The target was very short patch repair endonuclease.

Target sequence: MRSCRSELMSRVRSKDTKIEIAVRKLAHRLGYRFRTNVAKLPGKPDVVFPRFNTALFVHGCFWHGHSCEKGRLPKTNASFWAEKIETTKIRDRRNARELEDLGWRVFELWECQLKDEAQTIDFLKTILRR

Starting antibody Fv, numbered sequentially along each chain: VH: QVQLQESGPGLVKPSETLSLTCTVSGFSVFHSFLHWVRQAPGKGLEWLGVIYVHTYQNYNTPFTSRLTISVDTSKNQFSLKLSSVTAADTAVYYCARREDLALAHWGQGTLVTVSS VL: EIVLTQSPDFQSVTPKEKVTITCRASQSVENYLHWYQQKPDQSPKLLIKHTSTLLSGIPSRFSGSGSGTDFTLTINSLEAEDAATYYCQQSDSDLYTFGQGTKLEIK

Co-folded model of the target and the binder:
């Protein structure tokens, strides 16, 4: 039994949920109104700011294949993980394109970037301006 | 301790591309808003652009067709390329790290002279 | 583009005097106005962020005030080491702009 694959995928999903919540808490603390679970938006962005016509994706570095340290593939079953992650990257690019075609501004924020709260706040202030 | 250092050729011929690198320590280029600013001799400060790698970038309007800011996360460096330079591009070039929307950390600057 | 106009362009001042430098923005920048000091042959140094917040290590004789379009940098008792050029800069727009600078010299 390869329980490591199932266990790893479960941990990745749990961590992605935590980083999404962290970004929403920051947005709320700064006074920005947002929506989650907006039906019919391609890719179901993690945070939607309708006032700014802006969709924000919060990506876990492993699952979305970021080039940082946390995005490195496990040594065990590397070709399996590379294929899974490439499929996710293709979907991410398609969803962003579809949103842009609908007239949305699309931004991605990465898990490793969240380590610096001050810079994350700077990012939110930067993209949420009229 | 946060540090930034510019490097690159001090002399560039007209019509060529000016290329500078900023090497940083005490923080990751991947986790920071990174800026380029220049100053012509005897003149004021001119903001060139900003990058937040893979997430956001913006360039000052006069430079949008000539300027590229890029990041090499493996070397903890970011770079400036300015194409089709003229004598008007002679300046001291600074790299800087943003903190709380202000330019809190600066390199020491490097003079680039555009001359034939 | 948000234009910042500083006044004066140049001022010769006596030690111990109070110095006031103004910065006027072409449109409201709220409190997103920052001040830098640049000594000859040195890089700029952030003194004050967000109109009035002094950076750690900056002497208390420096202060900032204002809002919207009109801002002031004040040096309450000028010291010889304060001879420099001072710049305001706005971050209300992500197209950052600087004022033209104010050069202070010691008489």

All structures and outcomes described here were computed by a structure prediction model, and none was measured experimentally.

## Trial 1: heavy H31L

Heavy H31L replaced a histidine that hydrogen-bonded to the backbone of target C112 and lay against Q113. The score was essentially unchanged, and the starting design remained the current lead. Leucine kept only the Q113 contact, suggesting that the bond to C112 was dispensable.

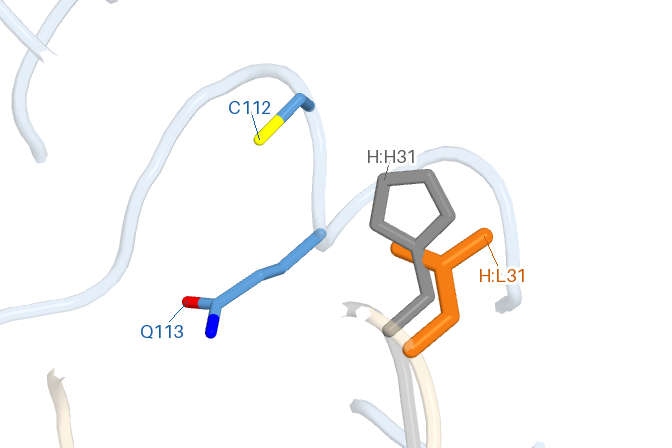
Heavy H31L is shown beside target C112 and Q113, with the old side chain gray, the new one orange and target residues blue. These views use one predicted model apiece and draw its polar contacts as dashes; the text counts only contacts that most of the models share.

## Trial 2: heavy R98Q

Heavy R98Q replaced a CDR-H3 arginine that formed a salt bridge with target D122 and hydrogen bonds with Q119 and T126. The modelled interface improved, and the variant became the current lead. Glutamine hydrogen-bonded to target D122 and T126 and rested against D122, while heavy L101 gained contact with T126. A shorter, neutral amide may have fitted this polar patch better.

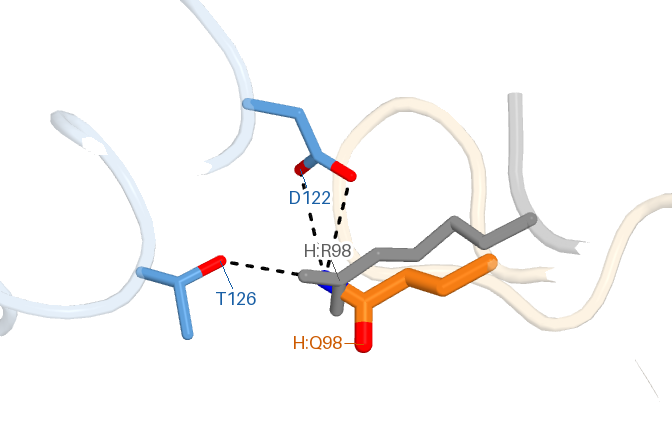
Heavy R98Q is shown with target D122 and T126.

## Trial 3: heavy T55Y

Heavy T55Y replaced a CDR-H2 threonine that hydrogen-bonded to the backbone of target E108 and packed against E108 and F123. The calculation strongly disfavored it, and it was dropped. Tyrosine bonded to target H66 and W110 but lost the backbone bond and the F123 contact, probably because its ring could not fit where threonine had sat.

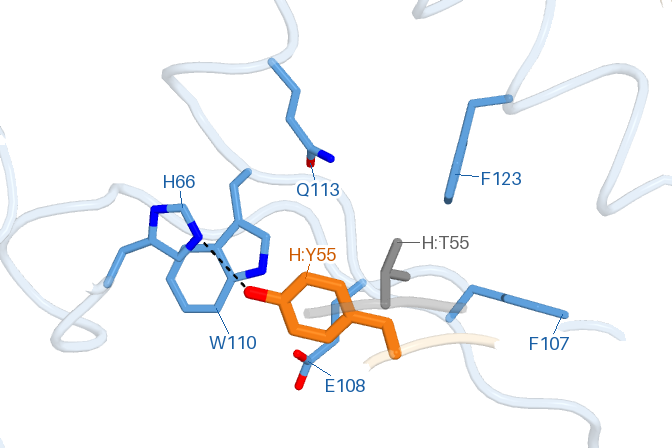
Heavy T55Y is shown with target H66, E108, W110 and F123.

## Trial 4: replacements in both chains

Heavy S32T+Y52T+D100W was combined with light S91Y. Heavy S32 had hydrogen-bonded to target Q119, heavy Y52 had contacted Q113 and F123, and heavy D100 had formed a salt bridge with K125. The backbone of light S91 had bonded to target R129. The variant was far inferior by the score and was discarded. It could not be placed reliably on the target, so no single replacement could be blamed.

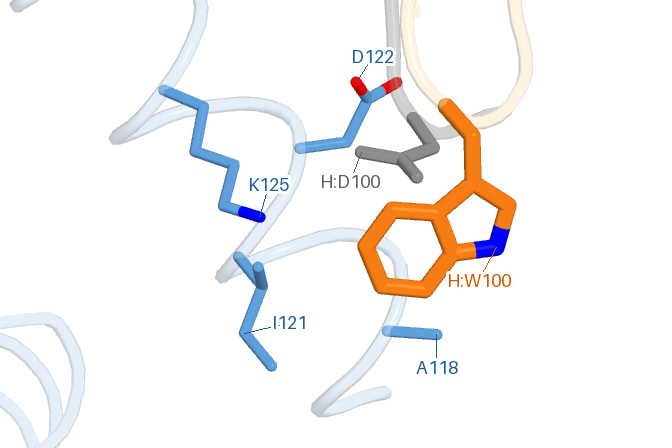
Heavy D100W is shown with target A118, I121, D122 and K125.

## Trial 5: heavy H31T

Heavy H31T replaced the histidine that still contacted target C112 and Q113. The predicted effect was positive, and the replacement was kept. Threonine lay against target Q113 and D116, and its backbone bonded to Q119. Since leucine had also lost the C112 bond without benefit, these added contacts were the likelier cause.

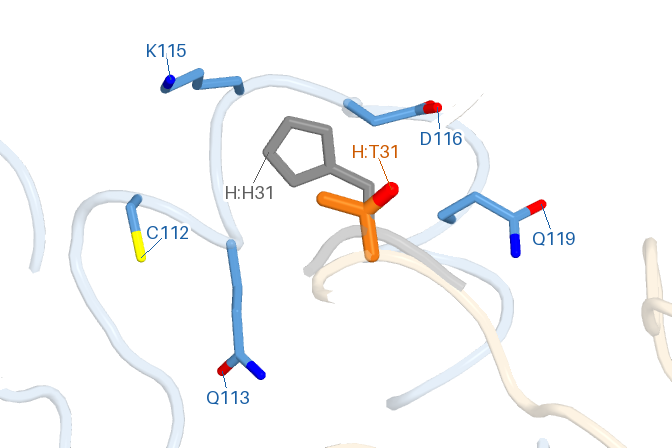
Heavy H31T is shown with target C112, Q113, D116 and Q119.

## Trial 6: heavy Q98E+E99L

Heavy Q98E+E99L replaced the glutamine then bonded to target Q119, D122 and T126, and a glutamate that only grazed Q119 and D122. The modelled interface deteriorated sharply, and the current lead stood. No reliable binding arrangement emerged. Repulsion between heavy E98 and target D122 was a plausible cause, although neither replacement was tested alone.

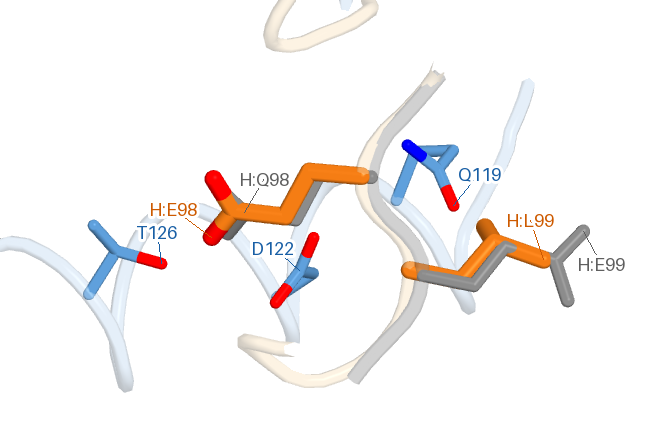
Heavy Q98E+E99L is laid onto the earlier design's pose, beside target Q119, D122 and T126.

## Trial 7: heavy L101K

Heavy L101K replaced a leucine that lay against target K125 and T126 and bonded through its backbone to D122. The predicted effect was neutral, so leucine stayed. Lysine made the same contacts, presumably because its long aliphatic stem could stand in for leucine.

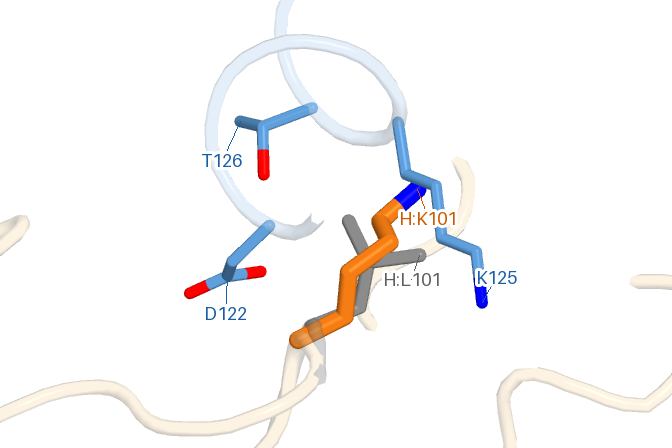
Heavy L101K is shown with target D122, K125 and T126.

## Trial 8: heavy F33L+H54P

Heavy F33L+H54P replaced a phenylalanine touching target F123 and T126 and a histidine hydrogen-bonded to target H66. The calculation favored the pair, and both were carried forward. Leucine kept the old contacts, reached target D122 and bonded through its backbone to Q119, while proline rested on target W110. Better nonpolar packing may have been responsible, but the two contributions were not separated.

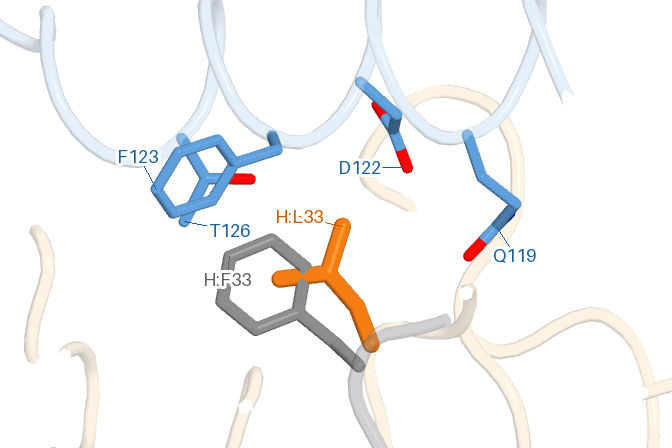
Heavy F33L is shown with target Q119, D122, F123 and T126.

## Trial 9: heavy F30G

Heavy F30G removed a side chain lying against target H66, W110, C112 and Q113. The variant was level with the current lead by the score and was not adopted. Glycine retained only the bond from its backbone to target Q113, so the aromatic packing apparently offered little net benefit.

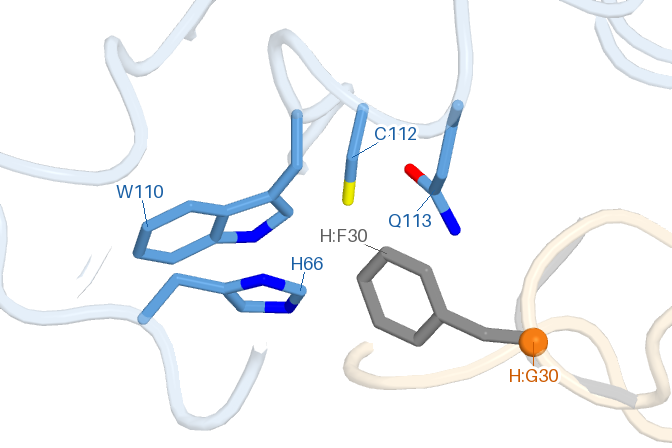
Heavy F30G is shown with target H66, W110, C112 and Q113.

## Trial 10: light Y32D

Light Y32D replaced a tyrosine that hydrogen-bonded to and leaned against target R129. The calculation showed no clear preference, and the current lead was retained. Aspartate made no persistent target contact, suggesting that the tyrosine's interaction was peripheral.

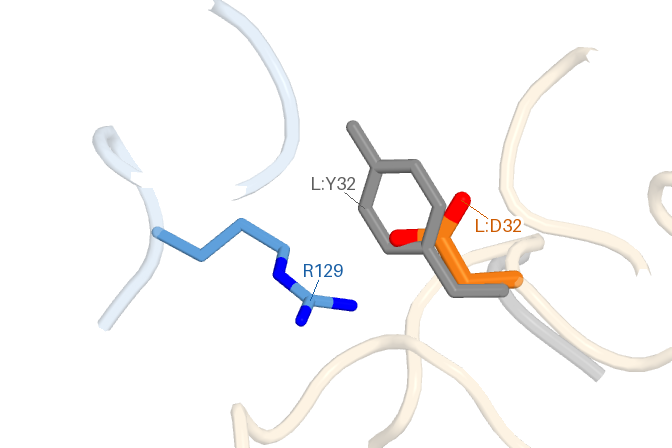
Light Y32D is shown with target R129.

## Trial 11: CDR-H1, H2 and L1

Heavy F30G+V53S+P54D was combined with light Y32D. Heavy F30 had covered target H66, W110, C112 and Q113, the heavy V53 backbone had bonded to Q113, heavy P54 had touched W110, and light Y32 had engaged R129. The variant was superior by the score and became the current lead.

Heavy D54 hydrogen-bonded to target H66 and W110, whose ring nitrogens can donate to a carboxylate, and still packed against W110. The other replaced positions made little or no contact. Heavy F30G and light Y32D had each been neutral alone, so the new bonds offered a plausible explanation, but the gain could be assigned only to the combination.

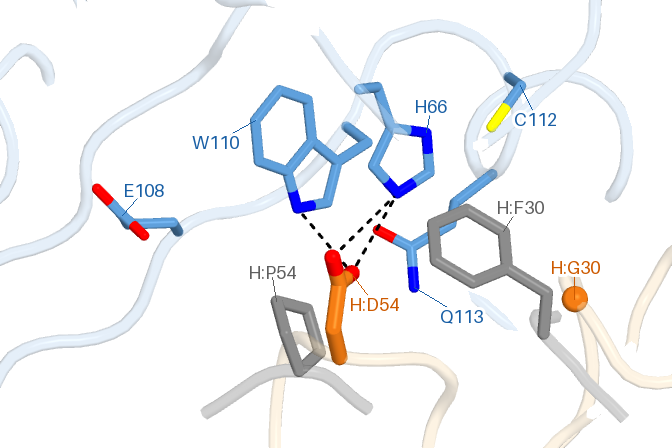
Heavy F30G+P54D is shown with target H66, W110, C112 and Q113.

## Trial 12: heavy S53T

Heavy S53T replaced a serine that only brushed target H66 and Q113. The score hardly moved, and serine was kept. Threonine added a hydrogen bond to target Q113, which perhaps only offset the cost of displacing water.

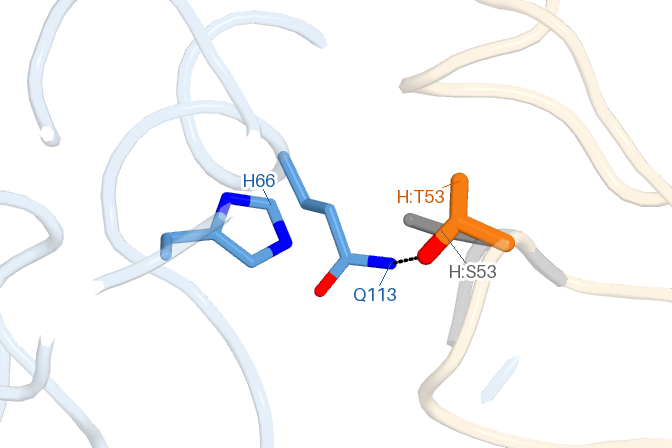
Heavy S53T is shown with target H66 and Q113.

## Trial 13: heavy R97N

Heavy R97N replaced an arginine that formed a salt bridge with target D116 and touched Q119. The predicted effect was negligible, and arginine stayed. Asparagine had no lasting contact with the target, implying that this salt bridge contributed little.

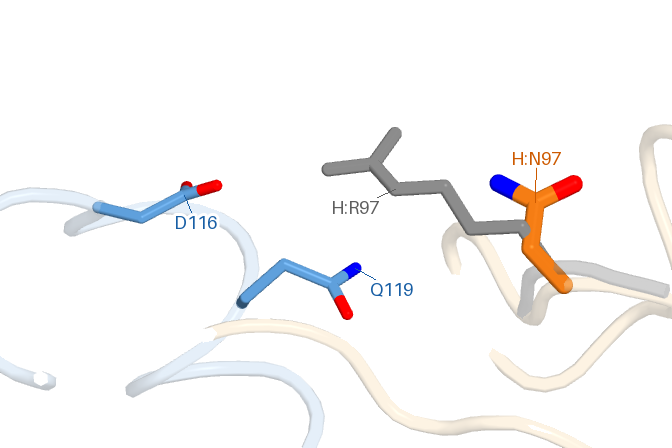
Heavy R97N is shown with target D116 and Q119.

## Trial 14: heavy T55F

Heavy T55F replaced the threonine then bonded to target Q113 and the E108 backbone and packed against E108 and F123. The predicted effect was strongly negative, and the variant was rejected. Phenylalanine touched target E108 and W110 but lost the hydrogen bonds and the F123 contact. Heavy D54 also lost its bonds to target H66 and W110. As with tyrosine, the ring was probably too bulky for the site.

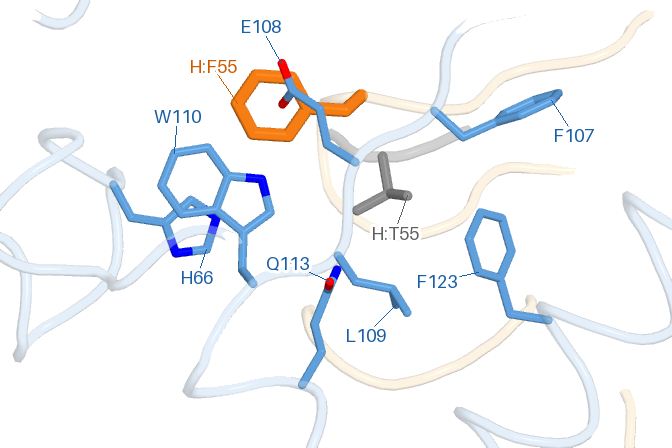
Heavy T55F is shown with target H66, E108, W110, Q113 and F123.

## Trial 15: CDR-H1, H2, L2 and L3

Heavy G30F+Y52W was combined with light L55Q+D94L. Heavy G30 had grazed target Q113, heavy Y52 had packed against L109, Q113 and F123, and neither light residue had made consistent contact. The modelled interface deteriorated, and none of the replacements was kept. Heavy F30 regained packing around target H66 and C112, heavy W52 exchanged target L109 for T120, and the light residues made marginal contact at most. These contacts did not clearly explain the decline.

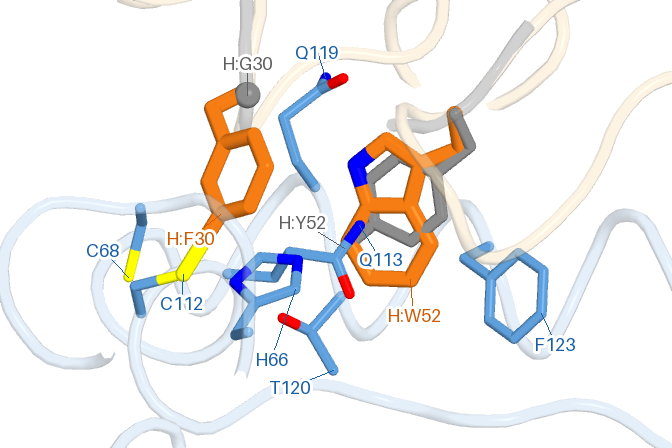
Heavy G30F+Y52W is shown with target H66, C112, Q113, T120 and F123.

## Trial 16: heavy T55I+L101I

Heavy T55I+L101I replaced the threonine bonded to target E108 and Q113 and the leucine resting on target K125 and T126. The calculation disfavored the pair, leaving the current lead in place. Heavy I55 packed against target E108, L109 and F123 without hydrogen bonds, and heavy I101 lost contact with T126. Loss of the threonine hydroxyl was a cause consistent with the aromatic variants, although heavy L101I may have contributed.

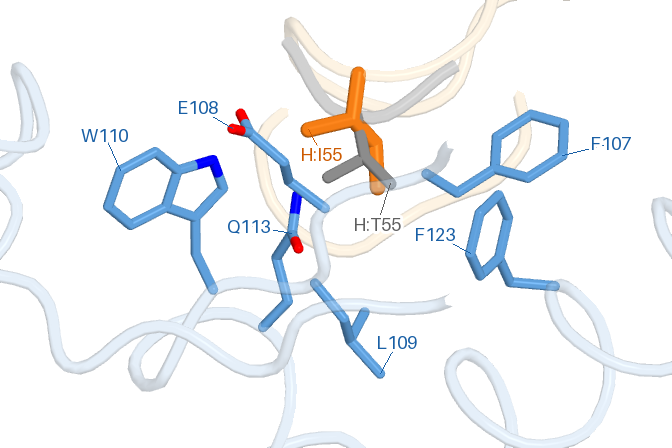
Heavy T55I is shown with target E108, L109, Q113 and F123.

## Final design and target preferences

The best design came from trial 11 and carried heavy F30G+H31T+F33L+V53S+H54D+R98Q with light Y32D. It was far superior to the start by the score, and its interface was predicted with confidence.

Final sequence: VH: QVQLQESGPGLVKPSETLSLTCTVSGFSVGTSLLHWVRQAPGKGLEWLGVIYSDTYQNYNTPFTSRLTISVDTSKNQFSLKLSSVTAADTAVYYCARQEDLALAHWGQGTLVTVSS VL: EIVLTQSPDFQSVTPKEKVTITCRASQSVENDLHWYQQKPDQSPKLLIKHTSTLLSGIPSRFSGSGSGTDFTLTINSLEAEDAATYYCQQSDSDLYTFGQGTKLEIK

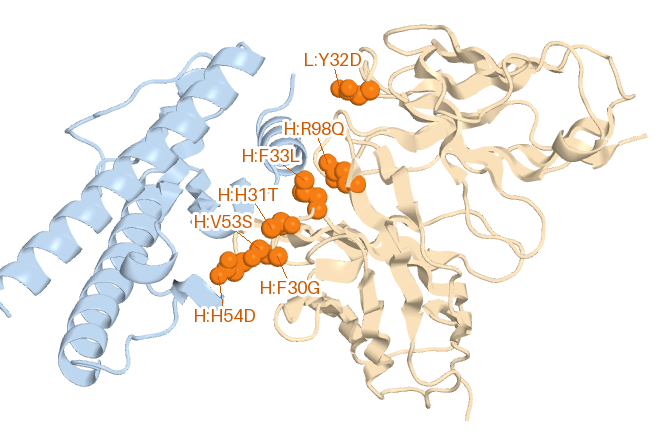
The final complex is shown with the target pale blue, the binder pale orange and side chains that differ from the start as orange spheres.

The predictions favored an interface carried by the heavy chain, with heavy L33, Y52 and Y56 packing around target F123. Compact hydrogen-bonding side chains suited the polar sites nearby: threonine at heavy 55 for target Q113 and the E108 backbone, and neutral glutamine at heavy 98 for target D122 and T126. Threonine was also favored at heavy 31, as was aspartate at heavy 54, facing target H66 and W110, though only within a combination. Heavy D100 paired with target K125, and heavy 101 accepted either leucine or lysine. The side chains of heavy F30, heavy R97 and light Y32 each appeared dispensable.

The calculations argued most clearly against aromatic rings at heavy 55. With less certainty, because other replacements accompanied them, they also disfavored isoleucine there, a negative charge at heavy 98, and the replacements tried at heavy Y52 and D100.